# Designing a minibinder against a molybdopterin synthase sulfur carrier subunit

The target was the molybdopterin synthase sulfur carrier subunit from Actinomyces.

Target sequence: MSPTPPISIEVHYFAAAAEAAGRPQERLEVASGTTLAGLREALAGRGLEMATVVGVSTFLVNSLSTPSDSLTPLEEGDRVDVLPPFAGG

Starting binder sequence: SEEEIKEVAKMLDELMDKMQEHMEELQKLLKKSSSPKKREAIIKTYSIFDNFFGSFEEAEKLLAEGKVSPAEVKAYAEPVERMLKKNFDKLLSQ

Folding the sequences together gives this model.
């Protein structure tokens, strides 16, 4: 069994998600095979503020709404957008 | 600026009008669809449109109240508009 190299993705945060992340975007290297569900869990694990905002956010993968529990692997170069409701909630 | 606020508010009004048109089209498509899988996809797409319609209404209110900047609202609206178009087109291609 040979490990594959990590993949690089970009995560963009909007509204309350940018405040929780402390930045508007970041590039992440994640293990090959990482799913959106796995990414969501990693983001939520950063702290209570992130956990709260990701729990109410719509996630886009390459501009397509994607269930936050999706088990489809992310790919090199994917863009993930984290879009909470604007009002906060 | 006052001018930027008016421009972004107009942009939101136009986007919300287009979203309402698409939501009406989804309702018509749902009435014609008998497949449980297809109906589920339509309902999910409608819910996404409806949720972001509410977010745009709130953004418009906060913009008018000076509680958010036009730049922040515009930055939020751009990926949402792109996503709504892609989701709608994908659904229709099925």
């Amino acid at each position: 069994m040979s490990p594959t190299p990590p993949i690089s993705i970009e995560v963009h945060y909007f509204a309350a998600a940018a405040e929780a992340a402390g930045r508007p975007q970041e590039r992440l290297e994640v293990a090959s095979g990482t799913t959106l569900a796995g990414l969501r869990e990693a983001l939520a694990g950063r702290g209570l503020e992130m956990a709260t905002v990701v729990g109410v956010s719509t996630f886009l993968v390459n501009s397509l709404s994607t269930p936050s529990d999706s088990l489809t692997p992310l790919e090199e170069g994917d863009r993930v957008d984290v879009l909470p409701p604007f009002a906060g909630g | 600026s006052e001018e930027e606020i008016k421009e972004v508010a107009k942009m939101l009004d136009e986007l919300m009008d287009k979203m309402q048109e698409h939501m009406e089209e989804l309702q018509k498509l749902l009435k014609k669809s008998s497949s449980p899988k297809k109906r589920e996809a339509i309902i999910k797409t409608y819910s996404i449109f409806d949720n972001f319609f509410g977010s745009f209404e709130e953004a418009e209110k906060l913009l008018a109240e000076g509680k958010v900047s036009p730049a922040e609202v515009k930055a939020y609206a751009e990926p949402v508009e792109r996503m709504l178009k892609k989701n709608f087109d994908k659904l229709l291609s099925q």

All structures and binding effects described here were computed, not measured.

## Trial 1: E58I, V80E and R82N

With E58I, V80E and R82N, the binder was predicted to rank far below the starting design. Binder E58 had rested against target A87, V80 against target L83, and R82 against target S63. The variant had no reliable binding position. Placing a carboxylate beside the hydrophobic L83 may have been costly, but the three effects could not be separated.

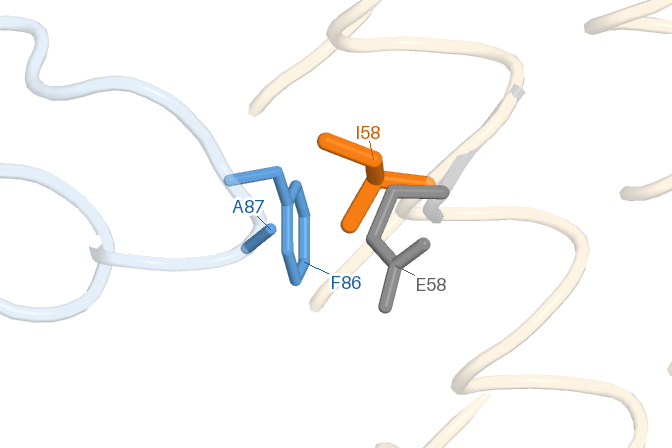
E58I near target F86 and A87, overlaid on the earlier pose, with the old side chain gray, the new one orange and target residues blue. Each close-up shows one of several predicted models, with close polar atoms joined by dashes; only those that persist from model to model count as bonds in the text.

## Trial 2: N87I

N87I was predicted to be highly detrimental to binding, relative to the starting design. Binder N87, in helix 3, had hydrogen-bonded to the backbone and side chain of target S65. Isoleucine, unable to do so, leaned on target L60 instead, and the binder shifted, losing contacts with target L83 and A87. The polar link had probably helped hold it in place.

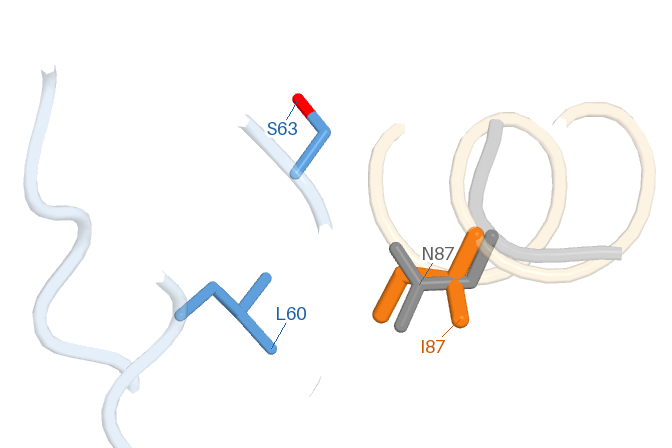
N87I near target L60 and S63, with the old binder overlaid on the new pose.

## Trial 3: F52N

The F52N variant was predicted to bind far less strongly than the starting design. Binder F52, in helix 2, had covered T58 and L83 on the target's strands. With a small, polar asparagine there, no dependable pose emerged, suggesting that this surface needed a large hydrophobic partner.

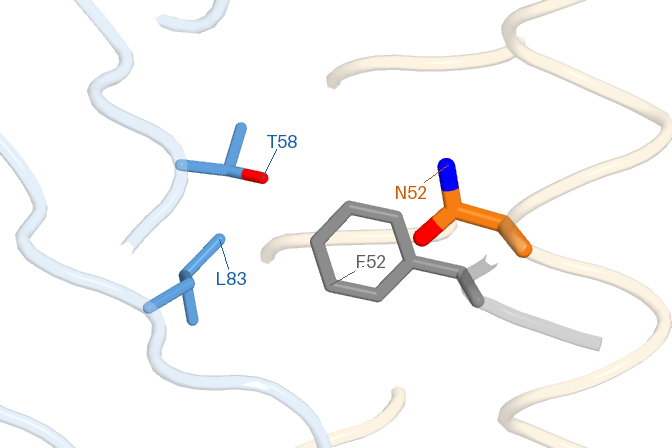
F52N near target T58 and L83.

## Trial 4: A59E, L62V and R82Q

The A59E, L62V and R82Q variant was a worse predicted binder than the starting design. Binder positions 59 and 62 still touched target F86, and E59 added hydrogen bonds to the backbone of target A87 and G88. However, binder S55 lost its backbone bond to target F86, and Q82 only grazed target S63, where arginine had packed. The new bonds apparently did not repay the losses.

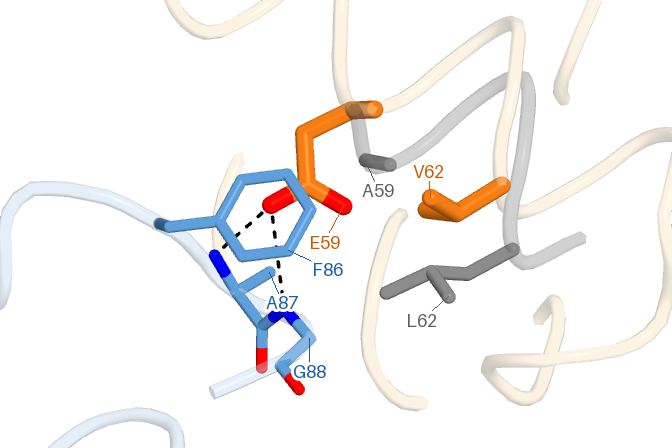
A59E and L62V near target F86, A87 and G88.

## Trial 5: P79D and M83F

With P79D and M83F, the binder likely ranked far below the starting design. Binder D79 kept proline's contact with target F14 and bonded to the backbone of target A15. Binder M83 had lain along target L60 and the S63–S65 loop, whereas phenylalanine left that loop for strand residues including F14, D81 and L83. The binder moved and its S55 lost the bond to target F86, so the wider reach may have come at the expense of fit.

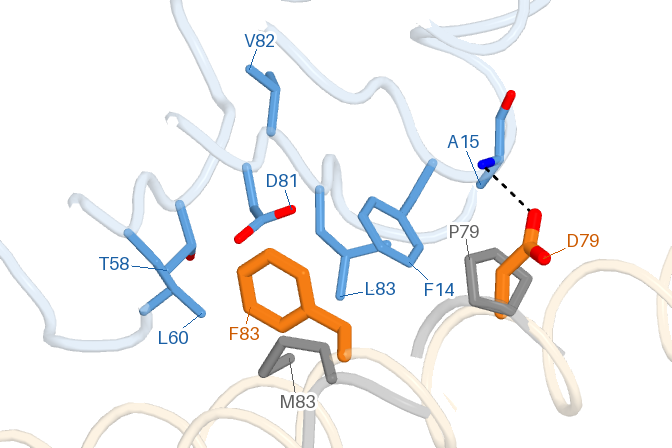
M83F and P79D near target F14, A15, L60, D81 and L83, with the old binder overlaid on the new pose.

## Trial 6: P79W

P79W was likely very harmful to binding, relative to the starting design. Binder P79 had sat against target F14, and the tryptophan variant could not be placed with confidence. Its broad, rigid ring system may have been too hard to accommodate there.

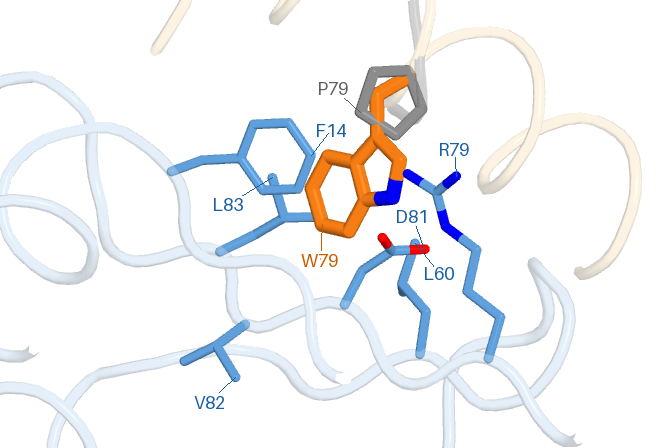
P79W near target F14, L60, D81 and L83, overlaid on the earlier pose.

## Trial 7: V68A, P79N and R82E

The V68A, P79N and R82E variant was expected to bind far more weakly than the starting design. The original side chains had touched target F86, F14 and S63, respectively, and the variant lacked a credible pose. R82E removed a positive charge near target R79, but any benefit may have been outweighed by poorer hydrophobic cover for the two phenylalanines.

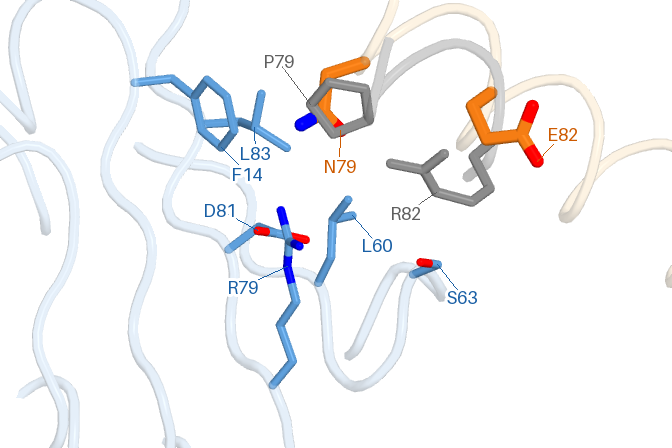
P79N and R82E near target F14, S63, R79 and D81.

## Trial 8: F52M, M83L and K86Q

The F52M, M83L and K86Q variant was modelled as a worse binder than the starting design. Binder M52 only brushed target T58 and L83, which phenylalanine had covered. Binder L83 left the target's S63–S65 loop for its strands, and Q86 lost lysine's hydrogen bond to the backbone of target N62. The pose shifted, plausibly because several supports had loosened together.

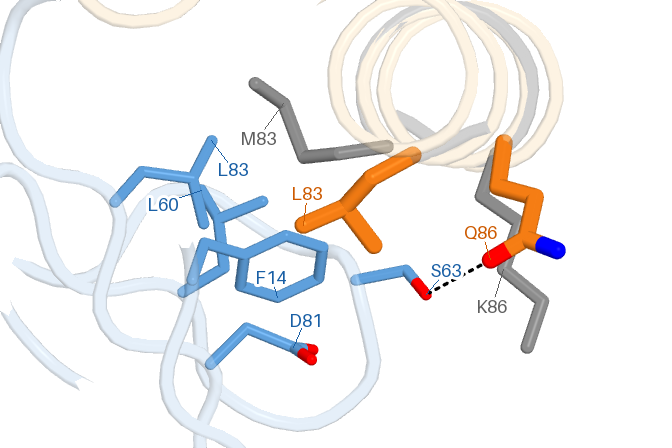
M83L and K86Q near target F14, L60, S63, D81 and L83, with the old binder overlaid on the new pose.

## Trial 9: E58L and V68Y

With E58L and V68Y, the binder was predicted to fall far below the starting design. Binder E58 had touched target A87, and V68, in the loop between helices 2 and 3, had touched target F86. No convincing pose remained. Tyrosine may have crowded F86, or leucine may have suited the exposed backbone nearby poorly.

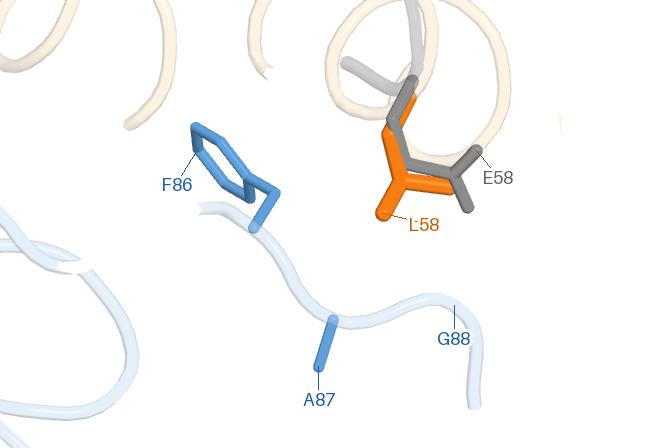
E58L near target F86, A87 and G88.

## Trial 10: K44F and K90M

Together, K44F and K90M were likely beneficial for binding, relative to the starting design. Binder K44 had made no lasting contact, whereas F44 lay across target S65, T66 and P67. Binder M90 settled against target L64, which lysine had only skimmed. Binder I48 also gained contact with target T58 and S65, although V80 and R82 lost packing. Added hydrophobic cover for this loop probably explained the gain, and both mutations were carried forward.

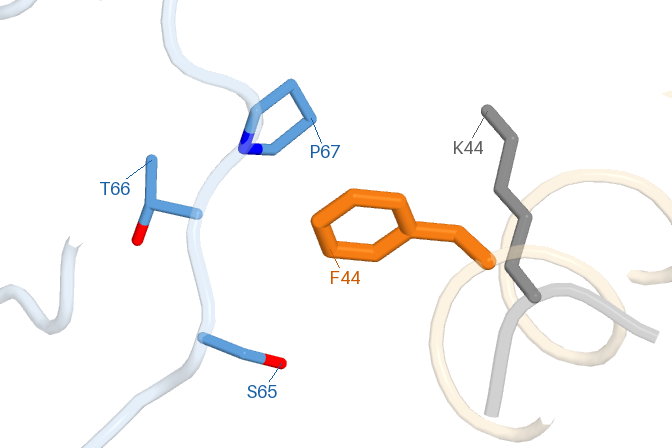
K44F near target S65, T66 and P67.

## Trial 11: F44K, E58R and N87S

The F44K, E58R and N87S variant was predicted to bind far less strongly than the best design so far. Restoring lysine at binder position 44 removed the cover over target S65–P67, and the short S87 lost asparagine's hydrogen bonds to target S65. Binder R58 traded packing on target A87 for a backbone bond to target F86, which seemingly could not offset the loosened grip around S65.

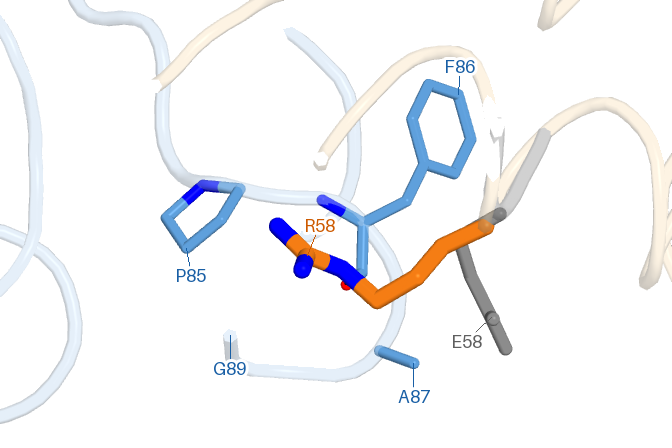
E58R near target P85, F86, A87 and G89.

## Trial 12: N87D

The N87D variant was a better predicted binder than the best design so far. Binder D87 kept the hydrogen bond to the side chain of target S65, though asparagine's backbone bond and packing on target L64 were absent. A carboxylate may have accepted the serine's hydrogen bond more strongly, but the contacts alone did not explain the gain. N87D was carried forward.

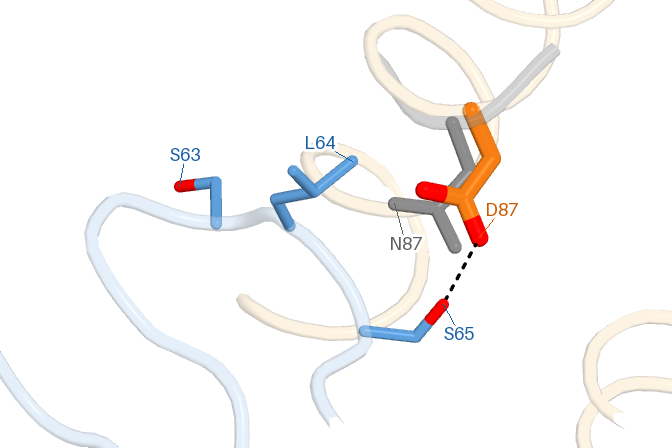
N87D near target S63, L64 and S65.

## Trial 13: A59G and M83S

With A59G and M83S, the binder was predicted to rank roughly alongside the best design so far. Binder G59 lost most of alanine's contact with target F86. Binder S83 still touched target L60 and replaced methionine's packing on target S65 with a hydrogen bond, which may have balanced the losses. Neither mutation was kept.

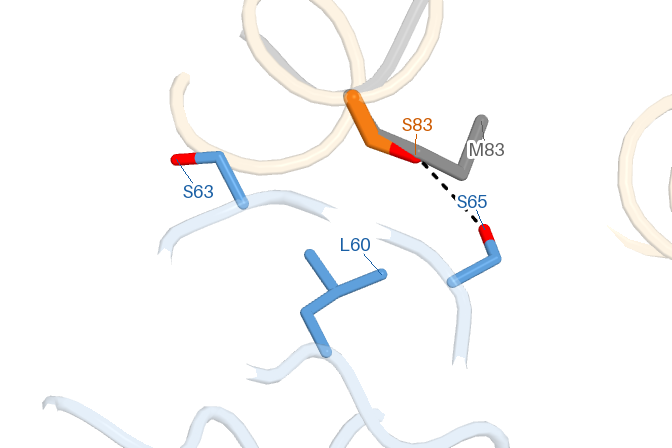
M83S near target L60, S63 and S65.

## Trial 14: V73I, A75V and Y76H

V73I, A75V and Y76H were together likely detrimental to binding, relative to the best design so far. Binder I73 still touched target F86, and V75 improved contact with target F14. Binder H76 kept tyrosine's backbone bond to target P84 but no longer reached target A15 or L83. Binder L62 and E72 also came away from F86, so the smaller ring may have been one of several costs.

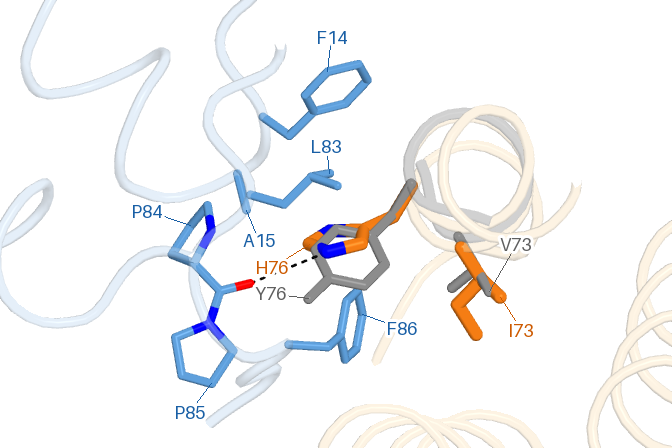
Y76H and V73I near target A15, L83, P84 and F86.

## Trial 15: V80R and R82K

The V80R and R82K variant was computed to bind far more weakly than the best design so far. Binder V80 had lightly touched target L83, and R82 had sat near the like-charged target R79. The variant found no trustworthy pose. Since R82K preserved the charge, V80R was the likelier cause, echoing the charged V80E of trial 1, though neither was tested alone.

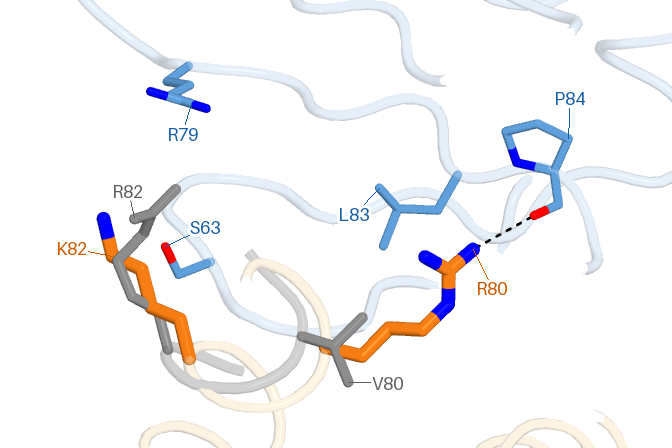
V80R and R82K near target S63, R79, L83 and P84.

## Trial 16: L30I

The L30I variant was predicted to be about as good a binder as the best design so far. Position 30 lay in the binder's helix 1, and neither side chain engaged the target. This conservative exchange was not kept.

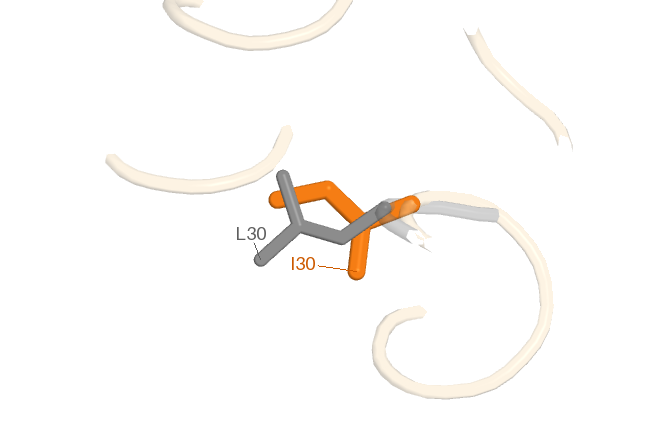
L30I, with no target residue close enough to be drawn.

## Trial 17: I48L, L62Y and E72A

With I48L, L62Y and E72A, the binder likely ranked far below the best design so far. Binder L48 retained isoleucine's contacts with target T58 and S65. However, Y62 lay against target A87 instead of F86, and A72 lost glutamate's contact with F86. Uncovering that aromatic ring was a plausible cause.

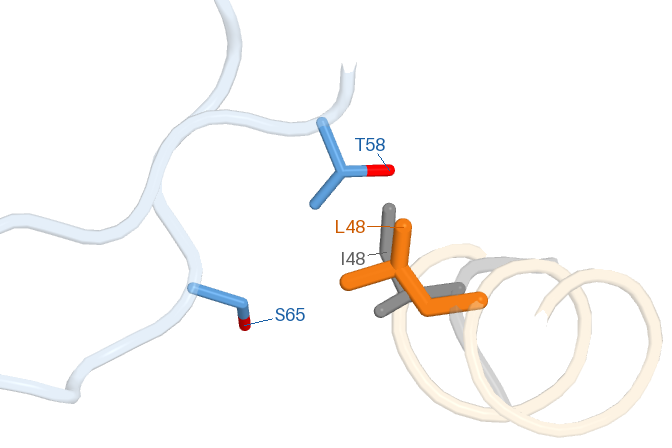
I48L near target T58 and S65.

## Trial 18: L12A, A75P and P79R

L12A, A75P and P79R were together likely beneficial for binding, relative to the best design so far. Binder position 12 remained out of contact, while P75 packed against target F14, which alanine had barely reached. Binder R79 kept proline's contact with F14, gave up target L83, and added a hydrogen bond to target S63 and a salt bridge to target D81. These gains probably outweighed repulsion from the target's own R79, although no mutation was isolated. All three were carried forward.

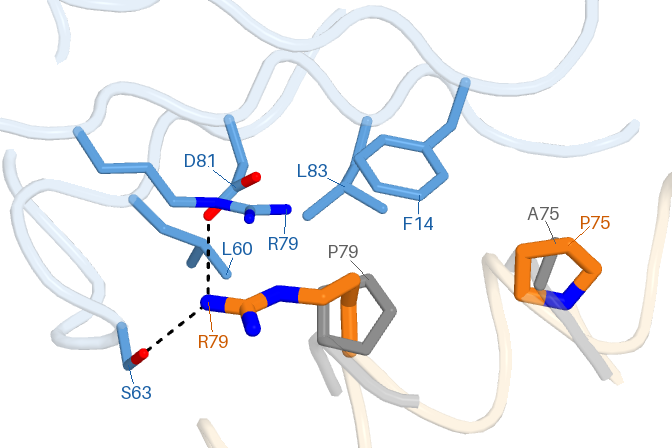
P79R and A75P near target F14, S63, R79 and D81.

## Trial 19: E58S, R79Q and M83L

The E58S, R79Q and M83L variant was predicted to bind less strongly than the best design so far. Binder S58 bonded to the backbone of target F86 but lost glutamate's reach to target A87 and G88. Binder L83 kept methionine's contacts and added target L64. Binder Q79 hydrogen-bonded to target S63 and D81 but could not form a salt bridge, and binder R82 let go of S63. The lost charge pair may have contributed to the decline.

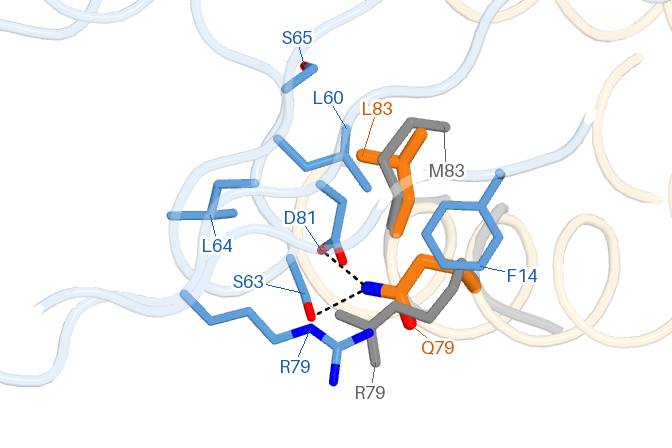
R79Q and M83L near target F14, L60, S63, S65 and D81.

## What the predictions favored

The best design came from trial 18 and carried L12A, K44F, A75P, P79R, N87D and K90M. It was predicted to bind far better than the starting design, with a confidently modelled interface.

Final binder sequence: SEEEIKEVAKMADELMDKMQEHMEELQKLLKKSSSPKKREAIIFTYSIFDNFFGSFEEAEKLLAEGKVSPAEVKPYAERVERMLKKDFDMLLSQ

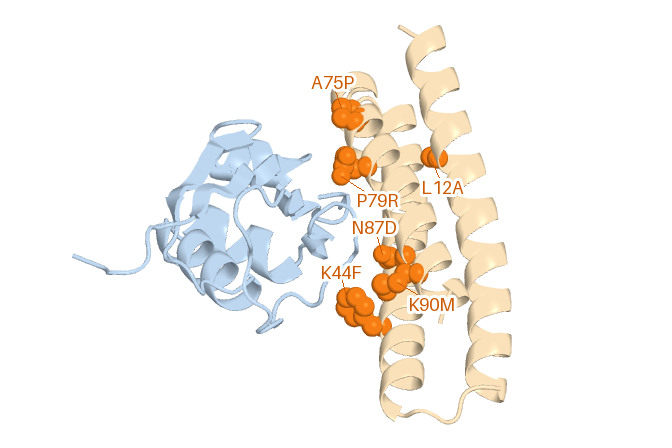
The whole final complex, with the target pale blue, the binder pale orange and side chains that differ from the start as orange spheres.

The predictions favored a hydrophobic center, with binder F52 over target T58 and L83, I48 beside it, and Y76 packing across the site while bonding to the backbone of target P84. Target F86 was best kept enclosed by binder A59, V68, E72, V73 and Y76, with S55 and E58 bonding to the nearby backbone.

Along the target's S63–P67 loop, they favored hydrophobic side chains at binder positions 44 and 90 and a hydrogen-bond acceptor, preferably aspartate, at 87. Position 83 tolerated methionine or, alongside A59G, serine. Near target F14 and D81, the preferred pairing was proline at binder position 75 with a long, flexible, positive arginine at 79.

The clearest substitutions to avoid, each tested alone, were asparagine at binder position 52, tryptophan at 79 and isoleucine at 87. Less certainly, because they came in combinations, the predictions also disfavored charge at 80, phenylalanine or leucine at 83, replacing E58, and tyrosine at 62 or 68 beside target F86.